# Designing a minibinder for a cadherin domain of protocadherin gamma-A7

A protein surface made of strands and loops poses a mixed chemical problem. Nonpolar side chains lie among charges and exposed backbone groups, so a binder must cover the former without leaving the latter short of partners. Here that surface belongs to a cadherin domain of human protocadherin gamma-A7, and the binder is a helical protein of 92 residues.

Target sequence: LTEEINVKIMENTAPGVRFPLSEAGDPDVGTNSLQSYQLSPNRHFSLAVQSGDDETKYPELVLERVLDREEERVHHLVLTASDGGDPPRSSTAHIQVTVVDVNDHTPVF

Starting binder: SRIIRRLIRKLQQFQNYVADTVEESPDSITEEEFREILRRYYRLRYKIMKAIKNSKSKKKRKRLQLILQNLQQLRQYIIQQYRKSVRRRSQS

Predicted starting complex, target first:
């Protein structure tokens, strides 16, 4: 139930960068393919849902806005996955995104 | 796919290892610590590259390439942090 995903993202990461996430559920267990994912409301991330070879959907976390470590060092998100069963079953994972500091002395030309 | 799930887990484990090393010693990453991080980086990179080579699926390769891109960002991060540590030692 309480799967936890920890992602570390550098503060200077450009919007549009994607971060791979595992599909929910155990691929060994059943024929019910995961049908949907939902990400909790937030201002910095969106979810891209892609199709794999086995009809399983998998999520990618997409950065939408520049991160500011001084504004928010840790972002707490909830990812919900639902299968196509009748009734549908769902599960949640907690995503903790930690914004990591970047050396400001990188040369710029 | 079971290999992709495993590689994502390994990427996350490596990410945590790098972050823990930097957090524990933010201005004093040792050469030994840096070498260990690079050893883990190259070992994981090899596994990802092998999976890419063995994959017949464009969708699978796309997922593997994203994992590789994320791994490469972590390498760049630790190199920057190690250079900062070396500069700090030479200035004291």
């Amino acid at each position: 139930l309480t799967e936890e995903i920890n992602v570390k993202i550098m503060e200077n990461t450009a919007p549009g960068v994607r971060f791979p996430l595992s599909e929910a559920g155990d691929p060994d267990v059943g024929t019910n393919s995961l049908q949907s994912y939902q990400l909790s409301p937030n201002r910095h991330f969106s979810l891209a849902v892609q199709s794999g070879d086995d009809e399983t959907k998998y999520p990618e976390l997409v950065l939408e806005r520049v991160l500011d470590r001084e504004e928010e060092r840790v972002h707490h998100l909830v990812l919900t996955a639902s299968d196509g069963g009748d009734p549908p079953r769902s599960s949640t994972a907690h995503i903790q995104v930690t914004v990591v500091d970047v050396n400001d002395h990188t040369p710029v030309f | 796919s079971r290999i992709i799930r495993r590689l994502i887990r390994k990427l996350q484990q490596f990410q945590n290892y790098v972050a823990d090393t930097v957090e524990e010693s933010p201005d004093s990453i040792t050469e030994e610590e840096f070498r260990e991080i690079l050893r883990r980086y190259y070992r994981l990179r090899y596994k990802i590259m092998k999976a890419i080579k063995n994959s017949k699926s464009k969708k699978k390769r796309k997922r593997l390439q994203l994992i590789l891109q994320n791994l490469q960002q972590l390498r760049q991060y630790i190199i920057q942090q190690y250079r900062k540590s070396v500069r700090r030692r030479s200035q004291s």

All structures are predictions, and every change in binding is estimated from them by a computational model, not measured. Each mutant makes one swap in the best design so far and is compared with it.

## Helix 3 and the target's E23

The binder's R63, on helix 3, forms a salt bridge with target E23 and rests against target Y58. The swap R63F is predicted to diminish binding sharply. No reliable bound arrangement emerges, which suggests that in the starting design an aromatic ring cannot stand in for the arginine.

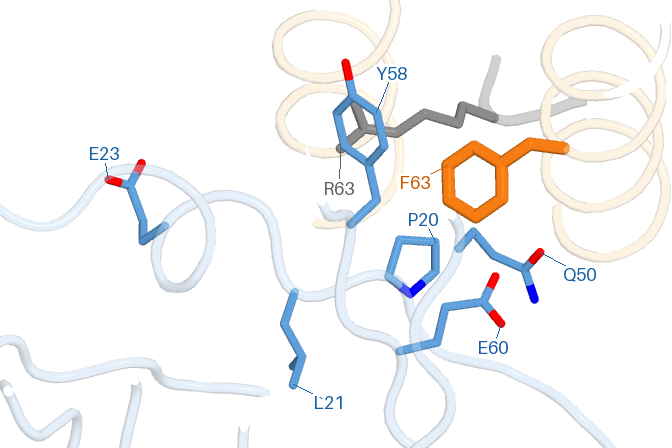
R63F is shown with the old side chain in gray, the new one in orange and target residues, including E23, Y58 and E60, in blue. These views use one predicted model apiece and draw its polar contacts as dashes; a bond that most other predictions lack is treated as absent in the text.

R63V puts a short, branched side chain in place of the same arginine, beside target E23 and Y58. The modelled interaction gets much weaker, and the binder's placement becomes uncertain. Valine probably lacks both the reach and the charge to maintain those contacts.

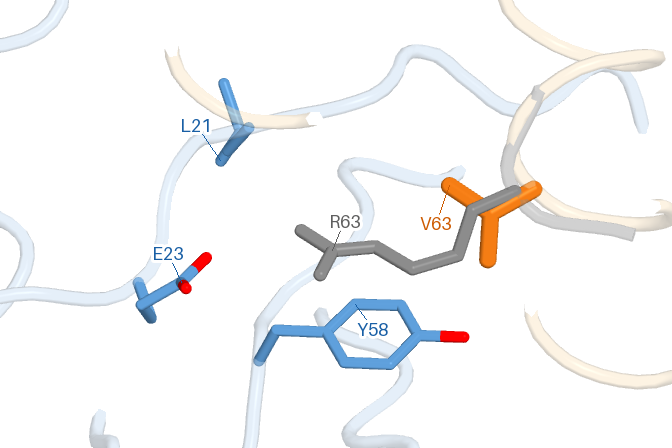
R63V is overlaid on the earlier pose, near target L21, E23 and Y58.

R63H offers target E23 and Y58 a polar ring instead. Predicted binding falls steeply, again without a dependable pose. Histidine is shorter than arginine and mostly uncharged at neutral pH, so it is probably a poor partner for the glutamate. R63 stays.

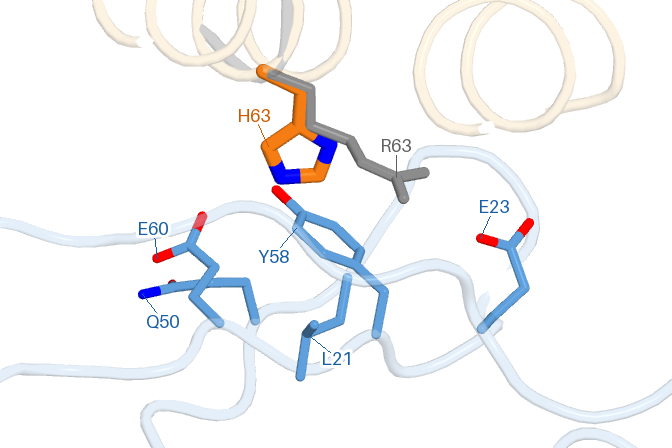
R63H is overlaid on the earlier pose, near target E23, Y58 and E60.

## The strands around the target's K8 and P20

On helix 1, the binder's Q15 lies against target V7 and K8. With Q15E, the modelled interaction gets weaker. The glutamate touches target N6 and hydrogen-bonds to the backbone of V7, but forms no salt bridge with K8. The binder shifts and loses hydrogen bonds to target E23 and D53, which may outweigh the contacts it gains.

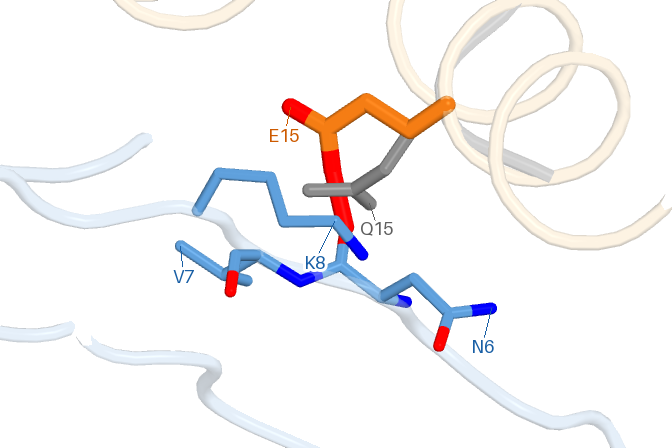
Q15E is shown near target N6, V7 and K8, with the old binder overlaid on the new pose.

The binder's N70 hydrogen-bonds to the backbone of target R18 and leans on target F19 and P20. N70D is predicted to diminish binding greatly, and it leaves no trustworthy pose. Aspartate has nearly the shape of asparagine but lacks its hydrogen-bond donor, so it may set a negative charge against a backbone carbonyl.

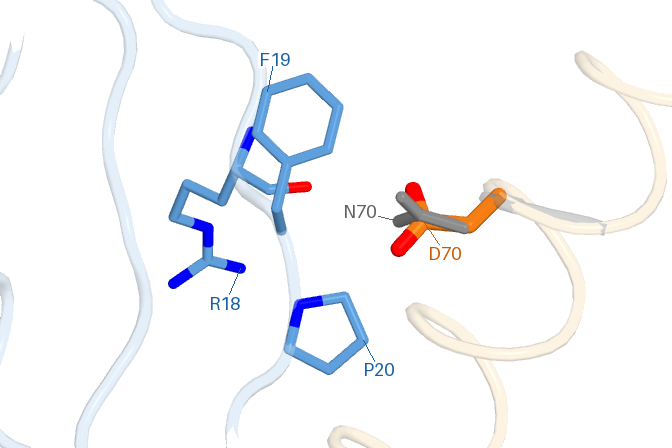
N70D is overlaid on the earlier pose, beside target R18, F19 and P20.

I8V removes a methyl group from the binder's I8, which sits against target P20 and L21. The result is a much weaker modelled interaction. Valine still touches both residues, but the binder moves and its R63 loses the salt bridge to target E23. Isoleucine may set a spacing on which other contacts depend.

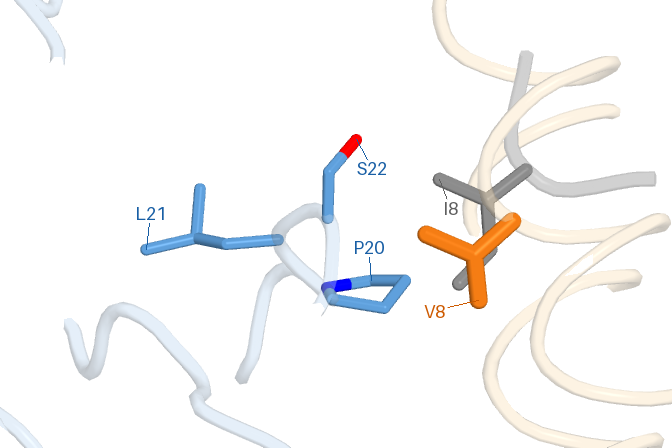
I8V is shown with target P20, L21 and S22.

I8L keeps the volume of the isoleucine over target P20 and L21 but moves its branch point. Predicted binding drops sharply, and the binder cannot be placed with confidence. Taken with the valine mutant, this suggests that the site reads shape as well as hydrophobicity.

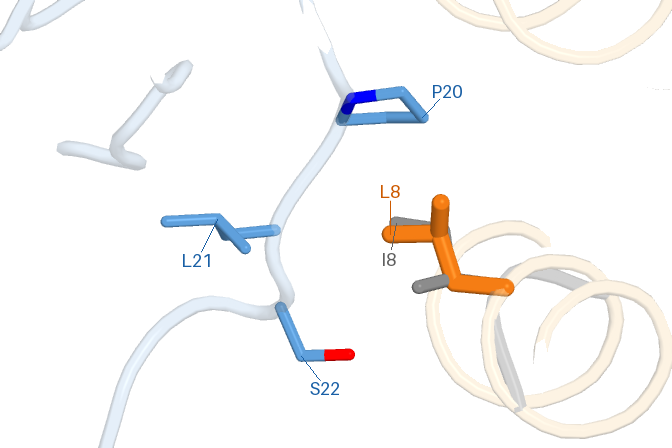
I8L is overlaid on the earlier pose, beside target P20, L21 and S22.

The binder's A19 meets target K8 with only a methyl group. A19F is predicted to boost binding. The ring keeps that contact and reaches target V100, probably burying nonpolar surface that alanine leaves exposed. This mutant becomes the best design so far, and later swaps build on it.

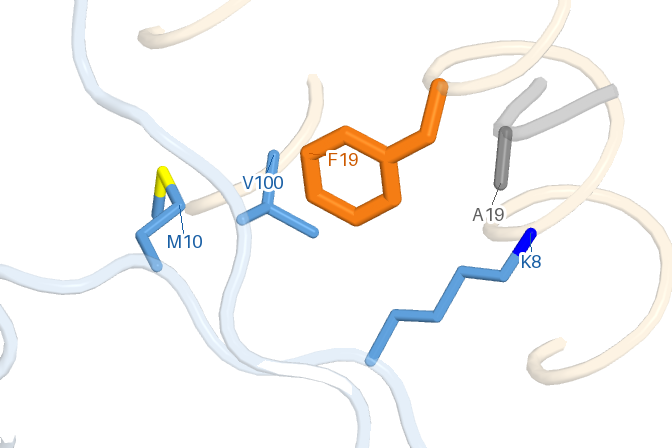
A19F is shown with target K8, M10 and V100.

About a turn earlier on helix 1, the binder's N16 only grazes target K8. N16W makes the modelled interaction far weaker. Tryptophan settles against target N6, while target E23 loses its links to binder S1 and R63 and pairs with binder R5. The bulky ring may disturb the seating of the helices, and the swap is dropped.

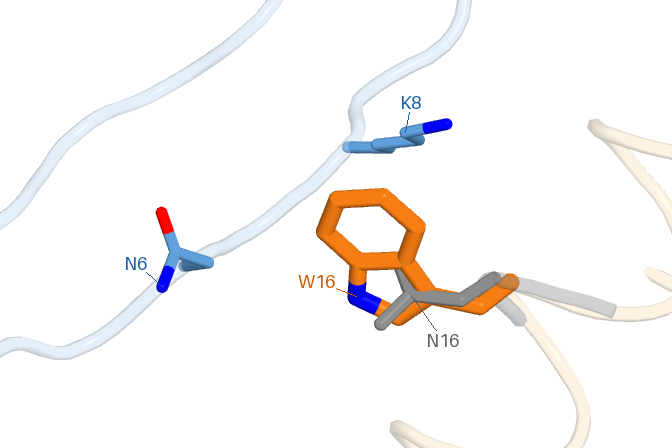
N16W is shown with target N6 and K8.

D20L replaces the binder's D20, which forms a salt bridge with target K8 in the best design so far. A large loss of binding is predicted. Leucine finds no lasting contact, and the distant salt bridge between binder R63 and target E23 also disappears. The aspartate probably helps hold this end of helix 1 in place.

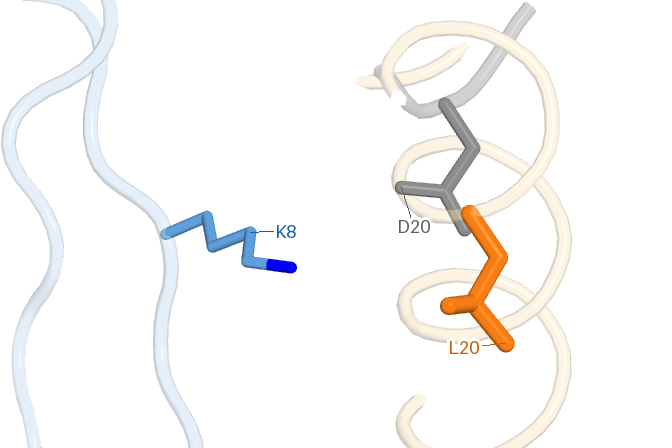
D20L is shown with target K8.

## Helix 3 and the target's G52

The binder's K59 rests on target G52. When K59A trims it to a methyl group, the modelled interaction gets stronger. Alanine keeps the contact, and binder R63 gains a hydrogen bond to the backbone of target L21. A smaller side chain may let helix 3 settle more closely. K59A is carried forward with A19F.

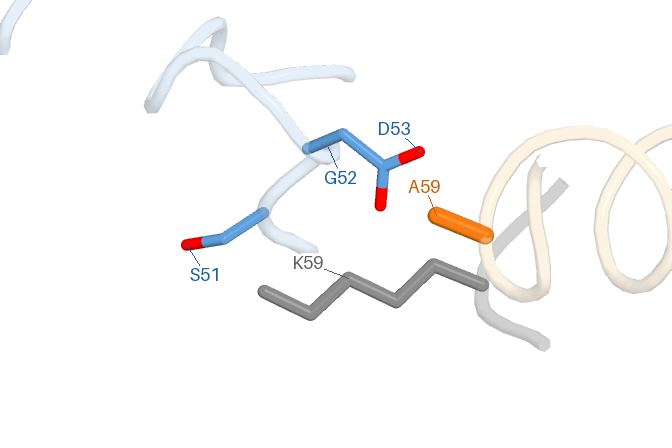
K59A is shown with target S51, G52 and D53.

## The nonpolar surfaces at the target's M10 and P20

The binder's F19 now covers target K8, M10 and V100. Swapping it for a small amide, F19N, is predicted to diminish binding severely. Asparagine hydrogen-bonds to target N6 and K8, but the binder shifts and its R5 lets go of the backbone at target E23 and G25. The new polar contacts apparently cannot repay the lost nonpolar packing.

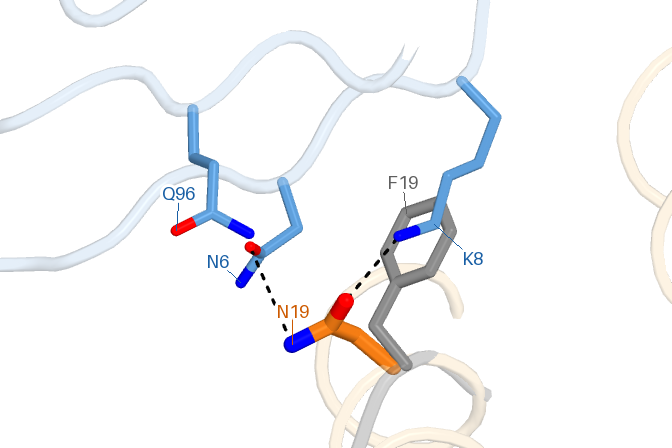
F19N is shown near target N6, K8 and Q96, with the old binder overlaid on the new pose.

F19K exchanges the same ring, over target K8, M10 and V100, for a flexible, charged chain. The modelled interaction weakens greatly, and no convincing pose remains. Lysine probably covers the nonpolar patch poorly and may also repel target K8.

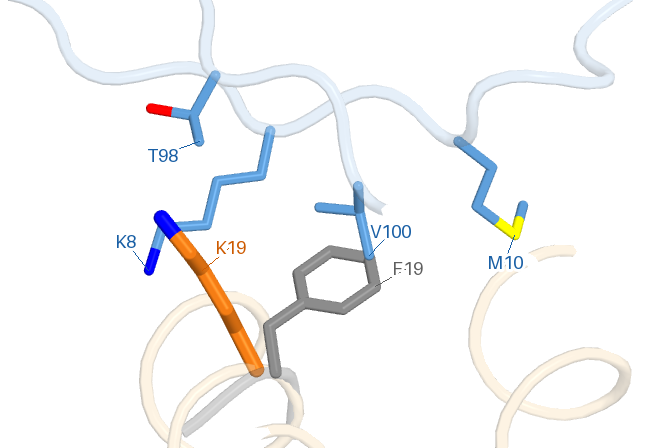
F19K is overlaid on the earlier pose, near target K8, M10 and V100.

The binder's L11 makes only glancing contact with target P20. L11M is predicted to diminish binding. Methionine gains no steady hold, binder R2 loses its salt bridge to target D28, and binder N70 no longer touches target P20. The local contacts do not explain why the effects spread so far.

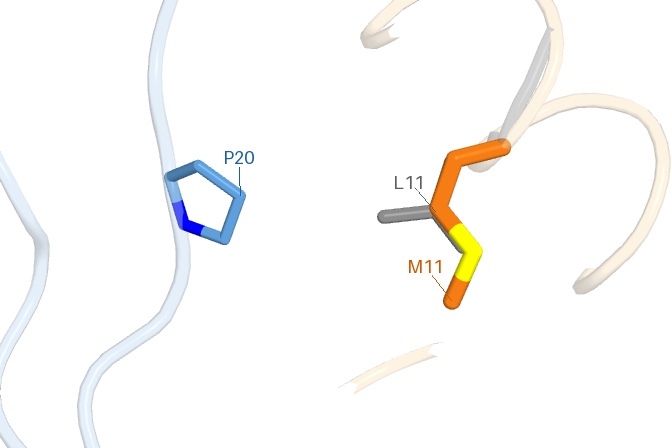
L11M is shown with target P20.

N70H places a ring where the binder's asparagine bonds to the backbone of target R18 and touches target F19 and P20. Modelled binding becomes far weaker, with no well-defined complex. Histidine can donate a hydrogen bond, but probably not from the same place. Together with N70D, this points to a need for a compact, neutral donor.

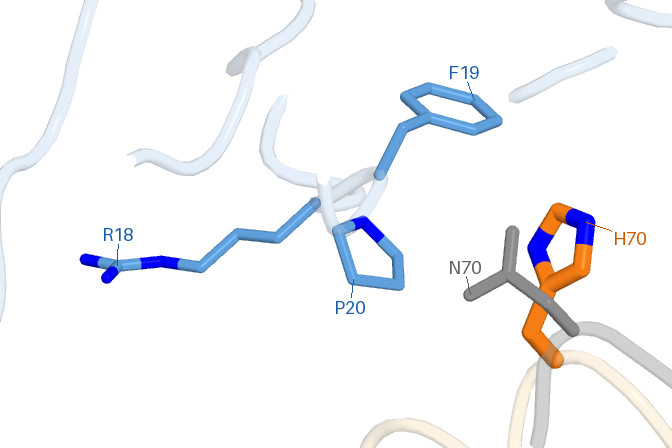
N70H is overlaid on the earlier pose, beside target R18, F19 and P20.

The binder's Q12 just brushes target I5 and N6. With Q12Y, the modelled interaction gets stronger. Tyrosine lies against target V7 and P20 and hydrogen-bonds to the P20 backbone, while binder L11 comes into firmer contact with that proline. The likely advantage is that one side chain both covers nonpolar surface and satisfies a backbone group. Q12Y joins the best design so far.

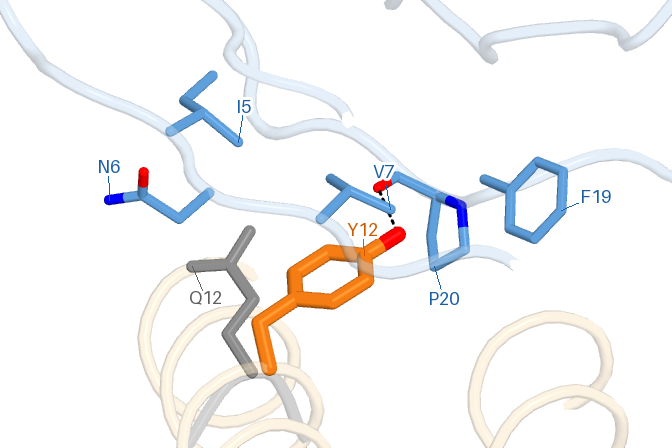
Q12Y is shown with target I5, N6, V7, F19 and P20.

## Helix 3 over the target's Y58 and E60

In this background, the binder's R63 pairs with target E23, touches Y58 and hydrogen-bonds to the backbone of L21. Making R63F again leaves predicted binding about the same. The ring lies against target P20, Y58 and E60, which may offset the lost polar contacts. The same swap is predicted to be very costly in the starting design, so the retained swaps together seem to lessen the reliance on arginine. With no clear gain, R63 is kept.

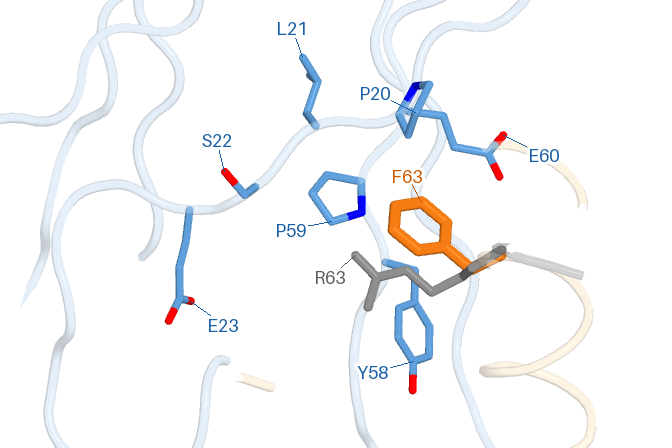
R63F is shown among target residues including P20, E23, Y58 and E60.

L66F enlarges the binder's L66, which fits against target R18, P20 and E60. The swap is predicted to diminish binding greatly. Phenylalanine keeps those neighbors and adds target F19, but binder N70 loses its hydrogen bond to target R18, and binder R5 and R63 lose polar links to target E23. The ring may wedge the surrounding contacts out of position.

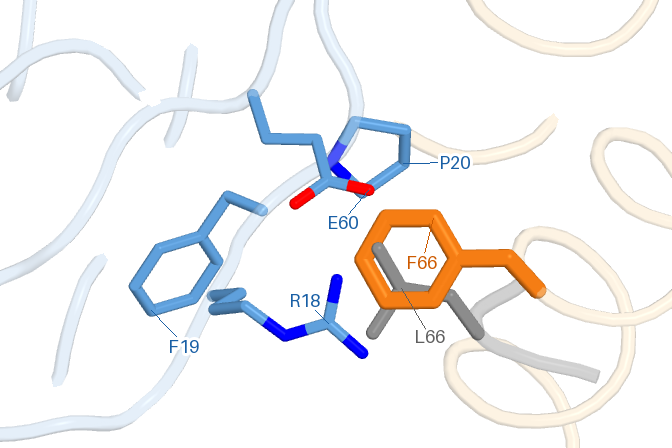
L66F is shown with target R18, F19, P20 and E60.

## Helix 1 beside the target's K8

The binder's Q15 now lies along target K8 and hydrogen-bonds to its backbone. Q15M leaves the modelled interaction essentially unchanged. Methionine keeps the packing without the hydrogen bond, and binder N16 also comes to rest on K8. Since the glutamate tried earlier loses contact with this lysine, packing may matter more here than polarity. Q15 is retained.

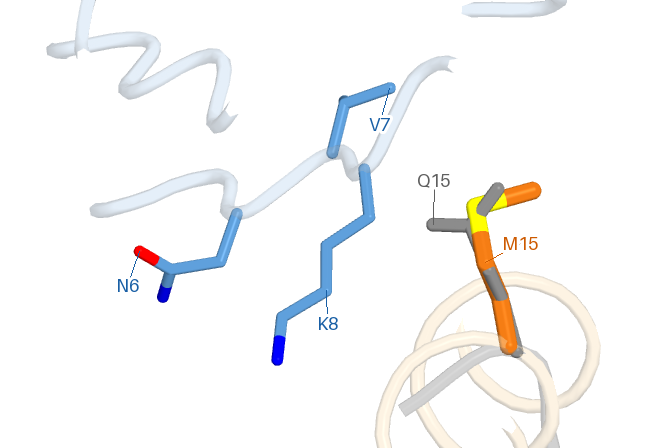
Q15M is shown with target N6, V7 and K8.

## The whole interface

The best design overall carries A19F, K59A and Q12Y. Its interface is modelled with confidence, and it is predicted to bind far more strongly than the starting design.

Final binder: SRIIRRLIRKLYQFQNYVFDTVEESPDSITEEEFREILRRYYRLRYKIMKAIKNSKSKAKRKRLQLILQNLQQLRQYIIQQYRKSVRRRSQS

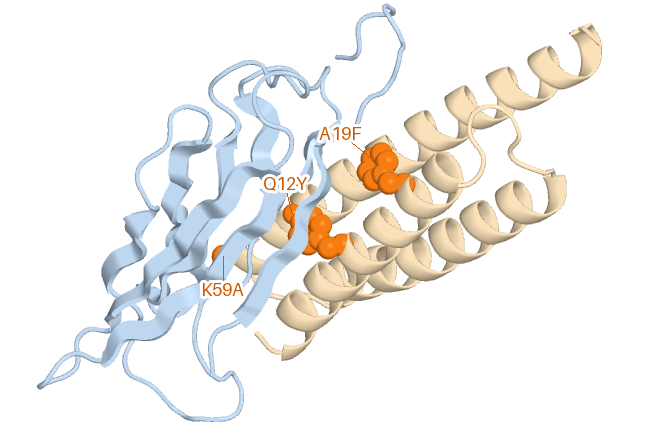
The final complex is shown with the target in pale blue, the binder in pale orange and the side chains that differ from the start as orange spheres.

The predictions favor a binder that closely surrounds target P20, here with its own I8, L11, Y12, L66 and I67. Shape counts in this cluster: isoleucine is preferred at position 8 and leucine at 11 and 66 over the alternatives tried. Tyrosine at 12 and asparagine at 70 add hydrogen bonds to the target's backbone. An aromatic ring at binder position 19 suits the patch formed by target K8, M10 and V100, and a small residue at 59 suits the approach to target G52.

Around this core, the predictions favor complementary charges, with binder D20 facing target K8 and binder R63 facing target E23, although phenylalanine can serve at 63 once the other swaps are in place. Binder position 15 accepts glutamine or methionine. The changes they disfavor are acids at 15 or 70, polar or charged replacements for the ring at 19, loss of the acid at 20, and bulky rings at 16, 66 or 70.